The target was a polymerase nucleotidyl transferase domain-containing protein from a Flavobacteriales bacterium.

Target sequence: MIQIESYRTGIMQLCDKNKVIKKLYFFGSVLTPRFDAMSSDIDVLIETEDMIPEEKGENLIALWDGLEKLFNRKVDLLTENSLRNPFLKKEIEQTRKLIYDGQSKQVFI

Starting minibinder sequence: NNRYYEFFRDIIDSIGGSDGPSAKRVVGVLFIMVEEGRVDVDELRRIKRKYGNNKAAMIALYAFLKYMAGESDPKLARELEEIMDEVLPLIRQ

Backbone model:
């Protein structure tokens, strides 16, 4: 299990400056005892603010790069629009944990 | 999205110089296409028109087109290859 609470300051610093983030969630193994701190990828879901594709993409890449540096491991960054499989979407909606809210500027860990 | 992780990391790491900021914006648009699972030929042509004078952006676009043509059904692959033929001279200038 990863102790995500120890990353609170790093998550705040990274997310506060990124204007694409409406809401950021963790899901999948990072929330479970099955998570392998040595080898597991971190699954992240983001709800994005509306913006032109170039700006949205630039901010998503900066977020992706920042998260991989913060957690020193691979991060799979999904957008809400990437959830086309209804079974996966339902599972994610039922198991996700809100980590950061861009409107309130709060970290929830 | 694991199958595209190394591809985009390699492209991002290769971008530099004065052309780099616009090339990173192009890579961002391409990243969204993969994340959302939909290759949009009209958007790819828009990128070529808007960023055609940015050599680093056109190198990134060419690499993406080549990668995605290998991953696509024959009809889409042919459309991507047509754009590759249009992009290649822009890289060589």

All structures and binding outcomes described here were predicted by computation, and none was measured.

The first variant, K24V, was predicted to be neutral. Lys24, in the binder's second helix, had no persistent contact with the target, and valine only grazed target Glu58 and Ile61. Although binder Glu35 and Glu36 gained hydrogen bonds to target Ser82 and Asn81, respectively, the starting design remained the incumbent.

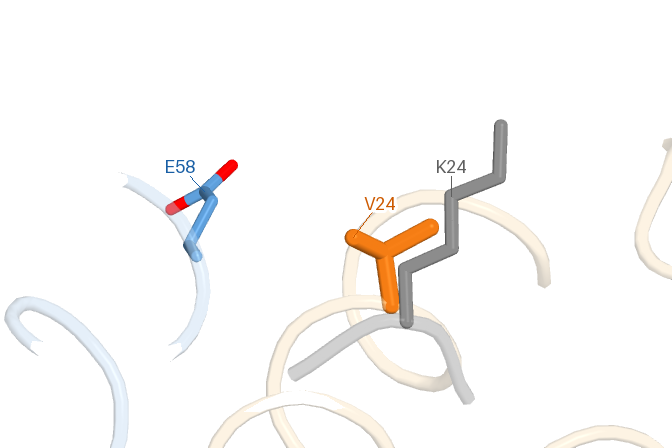
The K24V substitution near target Glu58, with the old side chain in gray, the new one in orange and target residues in blue. Throughout, dashed lines are the polar contacts of just the one model drawn; some don't hold up in repeat predictions, and the text doesn't count them.

Y5E, in the first helix, was predicted to impair binding. Binder Tyr5 had rested against target Trp64. Glutamate kept that contact but brought a negative charge close to target Glu68 and Asp76, and the resulting repulsion probably explained the loss. The substitution was discarded.

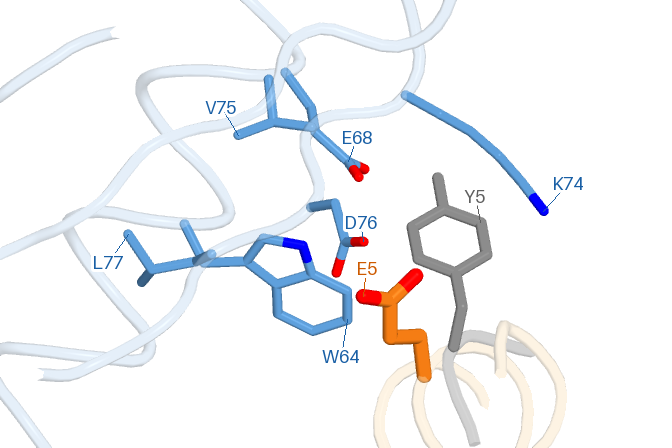
Y5E with target Trp64, Glu68, Lys74, Val75, Asp76 and Leu77.

The charge reversal K50E was predicted to be deleterious. Lys50, in the binder's third helix, had formed a salt bridge with target Glu54. Glutamate put a like charge beside the same residue, presumably turning an attraction into a repulsion, so the lysine stayed.

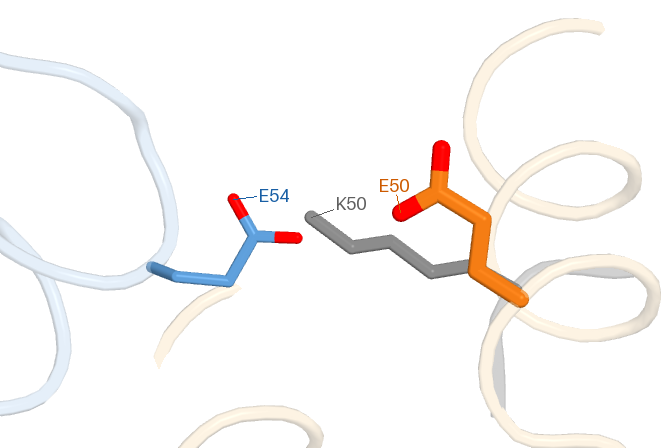
K50E beside target Glu54.

Y67K was predicted to improve binding and became the incumbent. Neither tyrosine nor lysine at this position in the binder's fourth helix made a lasting contact with the target, so the contacts did not explain the gain. An indirect effect on the binder's fold or overall charge was possible.

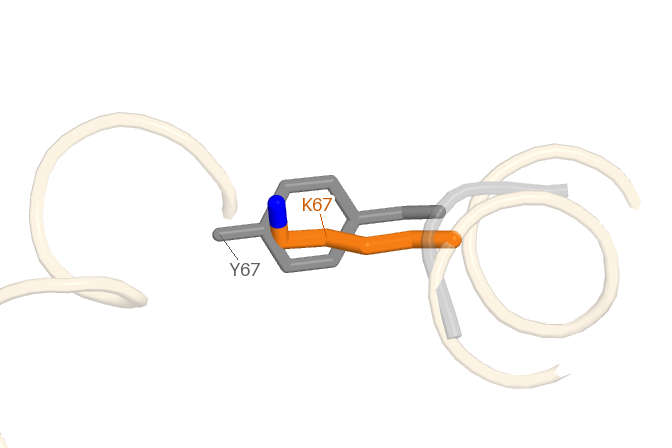
The site of Y67K, with no target residue close enough to be drawn.

Tested on the Y67K background, Y5E was again predicted to be deleterious. In this incumbent, binder Tyr5 lay against target Trp64, Glu68 and Lys74 and hydrogen-bonded to Glu68. Glutamate retained the Trp64 contact and formed a salt bridge with Lys74, but lost the hydrogen bond and sat near the carboxylates of Glu68 and Asp76. The new ion pair apparently could not compensate for such acidic surroundings.

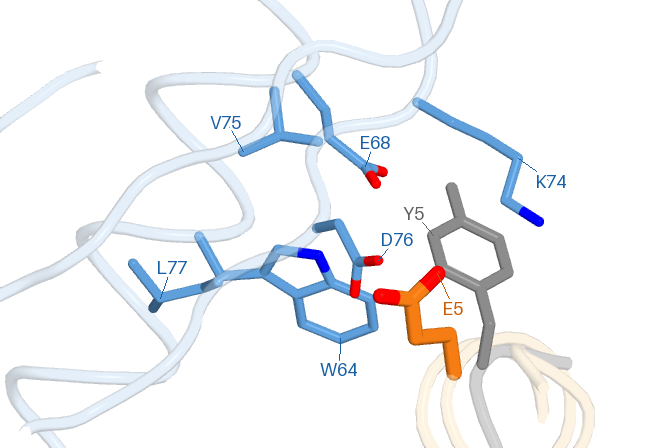
Y5E on the Y67K background, with target Trp64, Glu68, Lys74 and Asp76 among the residues drawn.

The conservative substitution K50R was predicted to impair binding. Arginine preserved the salt bridge with target Glu54, but neighbouring binder Tyr51 lost both its hydrogen bond and its packing against that residue, and binder Glu43 now lay close to it. The bulkier guanidinium group may have disturbed the arrangement around Glu54, which suggested that a positive charge alone was insufficient here.

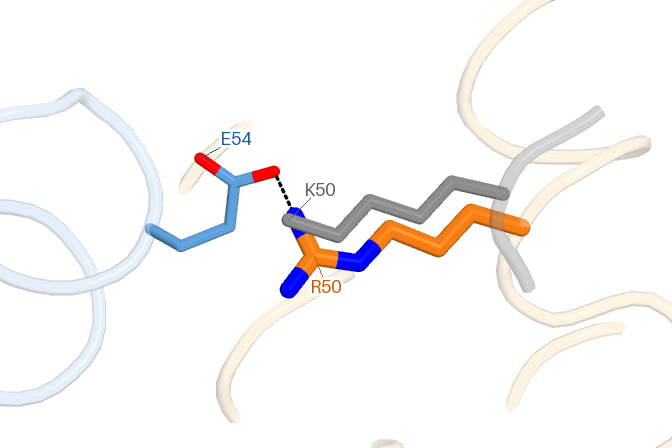
K50R next to target Glu54.

F8R was predicted to be beneficial. Phe8, in the binder's first helix, had packed against target Trp64. Arginine maintained that packing while adding a salt bridge to target Asp76 and a hydrogen bond to the backbone of target Leu77. Its long side chain, able to lie along an aromatic ring and present a charged tip, seemed well suited to a tryptophan flanked by acids. Elsewhere, binder Phe31, Ile32 and Glu35 gained contacts with target Leu60, Pro53 and Thr79, respectively, while binder Arg25 parted from target Glu58. Y67K+F8R became the incumbent.

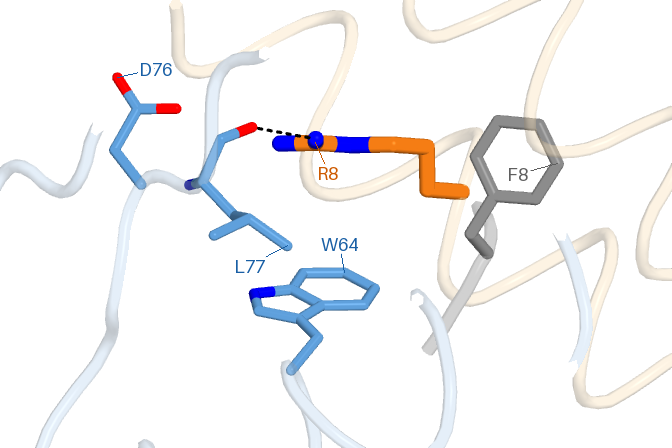
F8R with target Trp64, Asp76 and Leu77.

For K24N, the predicted effect was deleterious. Asparagine, like lysine, only brushed target Glu58. Binder Arg25 recovered its salt bridge with that residue, but binder Arg8 lost its packing on target Trp64, and binder Ile12 withdrew from both Trp64 and Ile61. Asparagine favors helices less than lysine does, so a structural effect that loosened these contacts was plausible.

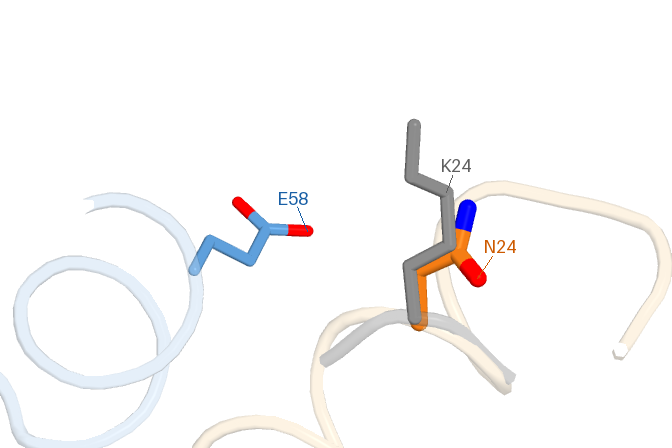
K24N near target Glu58.

Y5Q left predicted binding essentially unchanged and was not adopted. Glutamine kept only the contact with target Lys74, giving up those of tyrosine with Trp64 and Glu68. In a shifted pose, binder Tyr4 settled against target Trp64 and Leu77 and hydrogen-bonded to the Leu77 backbone, while binder Arg8 lost its bonds to Asp76 and Leu77. Set beside Y5E, this suggested that the ring at position 5 was dispensable but a negative charge was unwelcome.

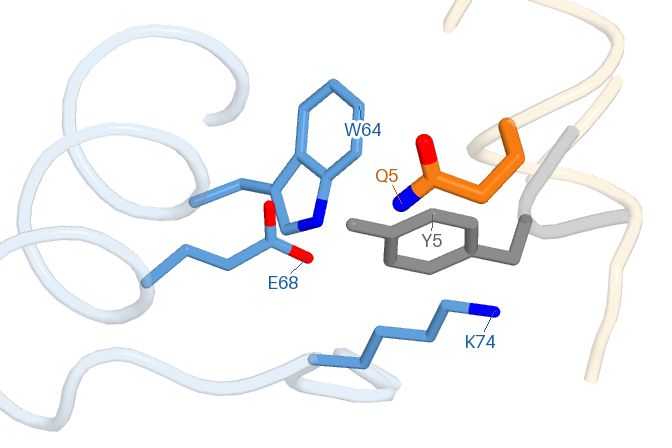
Y5Q with target Trp64, Glu68 and Lys74, the old binder superimposed on the new pose.

F31V was predicted to be neutral. Phe31, in the binder's second helix, had spanned the hydrophobic patch of target Leu60, Ile61 and Trp64, whereas the smaller valine reached only Ile61. Binder Ile32 moved from target Pro53 onto Leu60, binder Arg25 paired with target Glu58, and binder Glu36 hydrogen-bonded to target Thr79. These adjustments may have offset the lost packing, but the incumbent kept its phenylalanine.

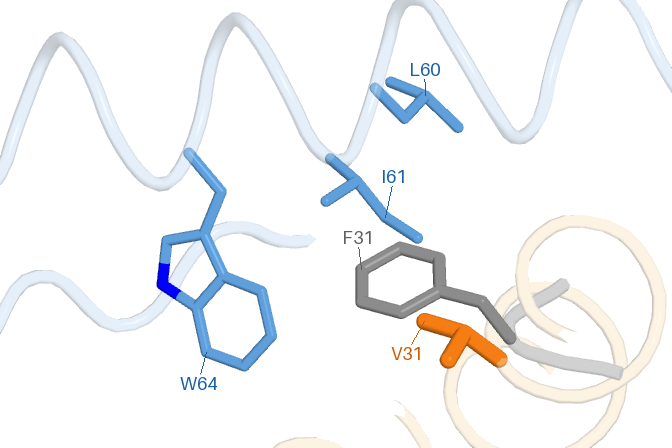
F31V against target Leu60, Ile61 and Trp64.

R25H was predicted to impair binding severely. Arg25, also in the binder's second helix, had lain against target Glu54. With histidine, the complex could not be modelled with confidence, so no new contacts could be assigned. A shorter, largely uncharged side chain may have been a poor match for this acidic region, although that explanation remained tentative.

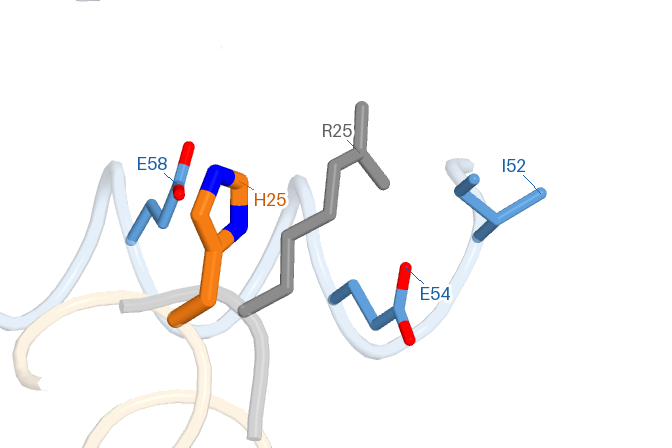
R25H with target Ile52, Glu54 and Glu58.

A deleterious effect was predicted for F31L. Leucine, like valine, held on to target Ile61 but not Leu60 or Trp64, and binder Arg25 again paired with target Glu58. Because valine had given up the same contacts without penalty, loss of the ring could not be the whole explanation. One difference was that binder Ile32 did not take over the contact with Leu60 in this variant.

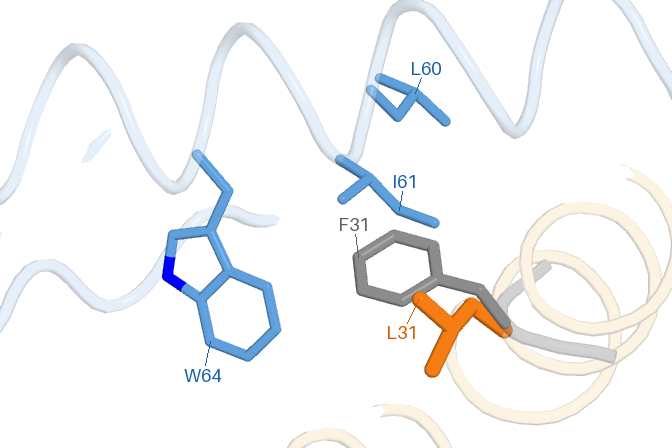
F31L against target Leu60, Ile61 and Trp64.

N2I, in the binder's N-terminal loop, was predicted to be deleterious. Asparagine had made only glancing contact with target Asp41, and isoleucine made no consistent contact with the target. So small a change at the interface did not account for the result.

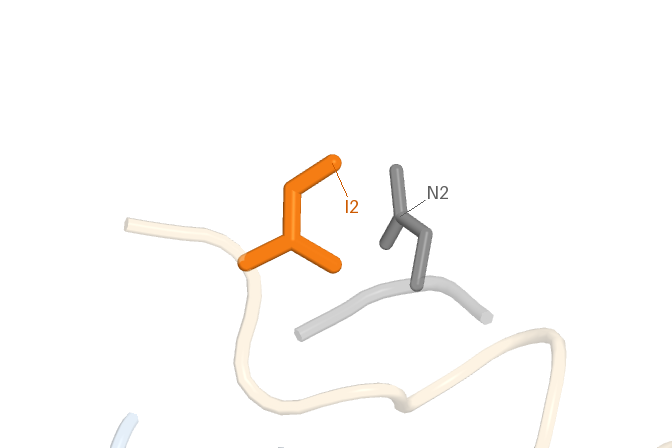
The site of N2I, with the old binder superimposed on the new pose and no target residue near enough to be drawn.

R46S was predicted to be strongly deleterious. Arg46, in the binder's third helix, had formed a salt bridge with target Glu54, which the short, uncharged serine could not reach. Binder Tyr51 also lost its hydrogen bond and packing with Glu54, as it had with K50R. The residues surrounding this glutamate therefore appeared to act as a unit, in which removing one partner could dislodge another.

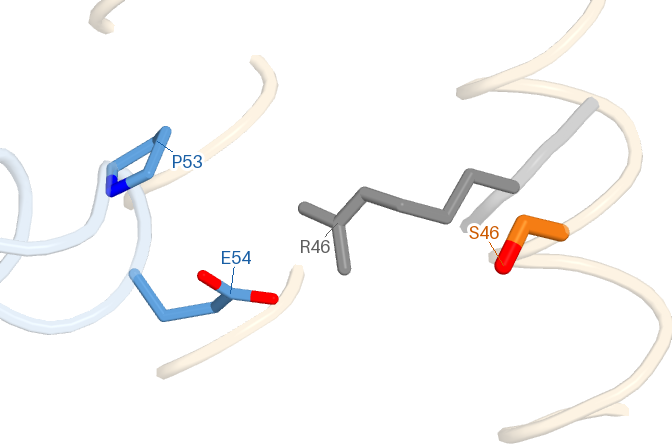
R46S with target Pro53 and Glu54.

P21Y was predicted to impair binding. Pro21, in the binder's second helix, had skimmed target Glu58, and tyrosine found no stable partner. The first helix rearranged its contacts: binder Tyr4 engaged target Trp64 and Leu77, Arg8 released target Asp76 and Leu77, and Arg9 left Trp64. A similar exchange had been tolerated with Y5Q, so the contacts offered no clear cause.

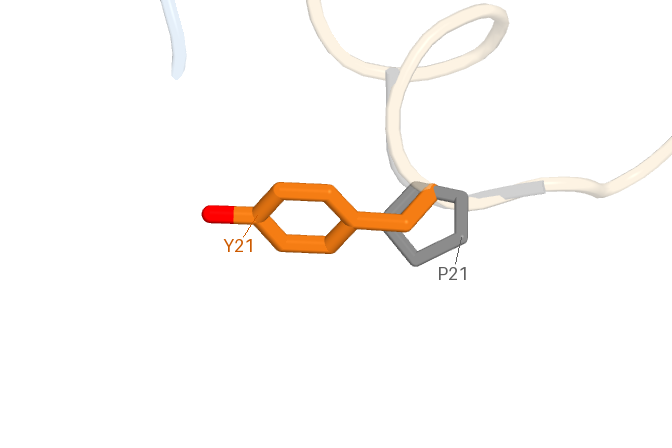
The site of P21Y, with no target residue within drawing range.

R25K was predicted to be neutral, and arginine was retained. Lysine lay against target Glu54 just as arginine had. Elsewhere, binder Tyr4 replaced Tyr5 on target Trp64, and binder Arg8 lost its bonds to target Asp76 and Leu77. The contrast with histidine suggested that position 25 needed a long, positively charged side chain, with either basic group serving.

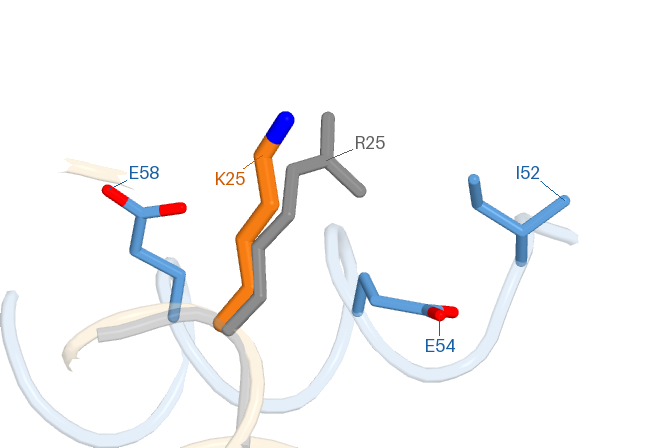
R25K with target Ile52, Glu54 and Glu58.

E35V was predicted to improve binding. Glu35, in the binder's second helix, had packed against target Thr79 and hydrogen-bonded to its side chain and backbone, as well as to target Ser82. Valine instead packed against Leu78 in the target's strand and bonded to Ser82 through its own backbone. Covering a leucine with a compact nonpolar group was plausibly more favorable than holding a carboxylate there, since polar bonds must repay the cost of shedding water. Binder Tyr4 also engaged target Trp64, Asp76 and the Leu77 backbone, while binder Tyr5 left Trp64 and Glu68. Y67K+F8R+E35V became the incumbent.

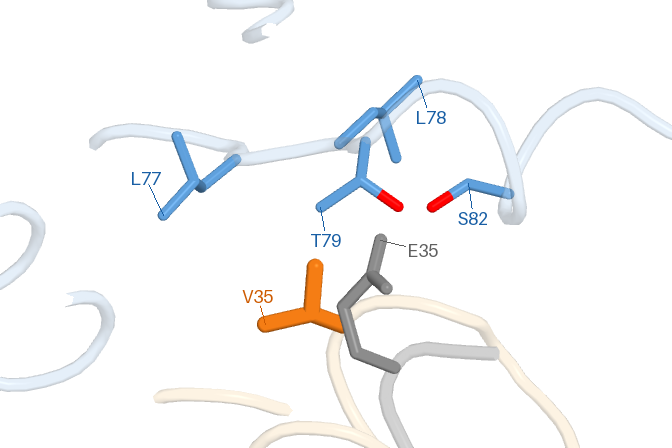
E35V with target Leu77, Leu78, Thr79 and Ser82.

I32L was predicted to have little effect on binding and was not retained. Binder Ile32 had fitted against Pro53, Lys56 and Gly57 in a target helix. Leucine kept the contacts with Pro53 and Lys56 but not Gly57, and binder Glu36 lost its salt bridge with Lys56. The site seemed to accept either branched hydrophobic side chain.

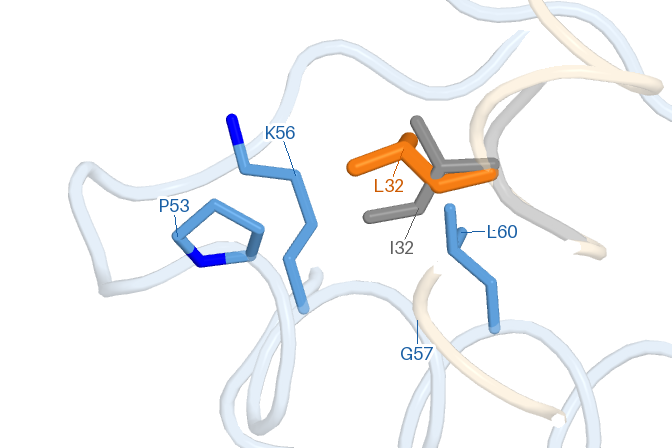
I32L with target Pro53, Lys56, Gly57 and Leu60.

The best design overall was Y67K+F8R+E35V. It was predicted to bind far better than the starting design, and its interface was modelled with confidence.

Final sequence: NNRYYEFRRDIIDSIGGSDGPSAKRVVGVLFIMVVEGRVDVDELRRIKRKYGNNKAAMIALYAFLKKMAGESDPKLARELEEIMDEVLPLIRQ

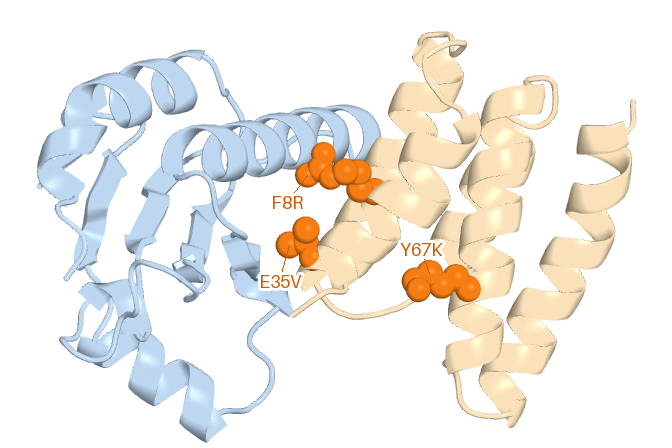
The final complex, with the target in pale blue, the binder in pale orange and the side chains that differ from the start as orange spheres.

Taken together, the predictions favored a binder that met the target's acidic residues with positive charge and covered the hydrophobic surface between them. Target Glu54 was the most sensitive site. It was best served by arginine at binder position 46 and lysine at 50 as salt-bridge partners, supported by hydrogen-bonding Tyr51 and by arginine or lysine at 25.

Around target Trp64, the predictions favored arginine over phenylalanine at binder position 8. In the final model, Arg8 still lay on the tryptophan but paired with target Asp65 and Glu68, while binder Arg3 paired with target Asp76 and binder Tyr4 contacted Trp64, Asp76 and Leu77. Position 5 accepted tyrosine or uncharged glutamine.

Along the binder's second helix, the favored side chains were largely nonpolar: phenylalanine or valine at 31 facing target Ile61, isoleucine or leucine at 32 against target Pro53 and Lys56, and valine at 35 on target Leu78. Binder Val29 and Glu36 were never varied, but in the final model the former packed against target Pro53 and Glu54, and the latter bonded to target Lys56, Thr79, Asn81 and Arg84. Away from the interface, lysine was preferred to tyrosine at binder position 67 for reasons that remained unclear.

The predictions most strongly disfavored serine at binder position 46 and histidine at 25. They also argued against glutamate at 5 or 50, where it faced target carboxylates, and against the seemingly mild K50R and F31L. Even positions with little target contact were not free to vary, as N2I, P21Y and K24N were all predicted to impair binding.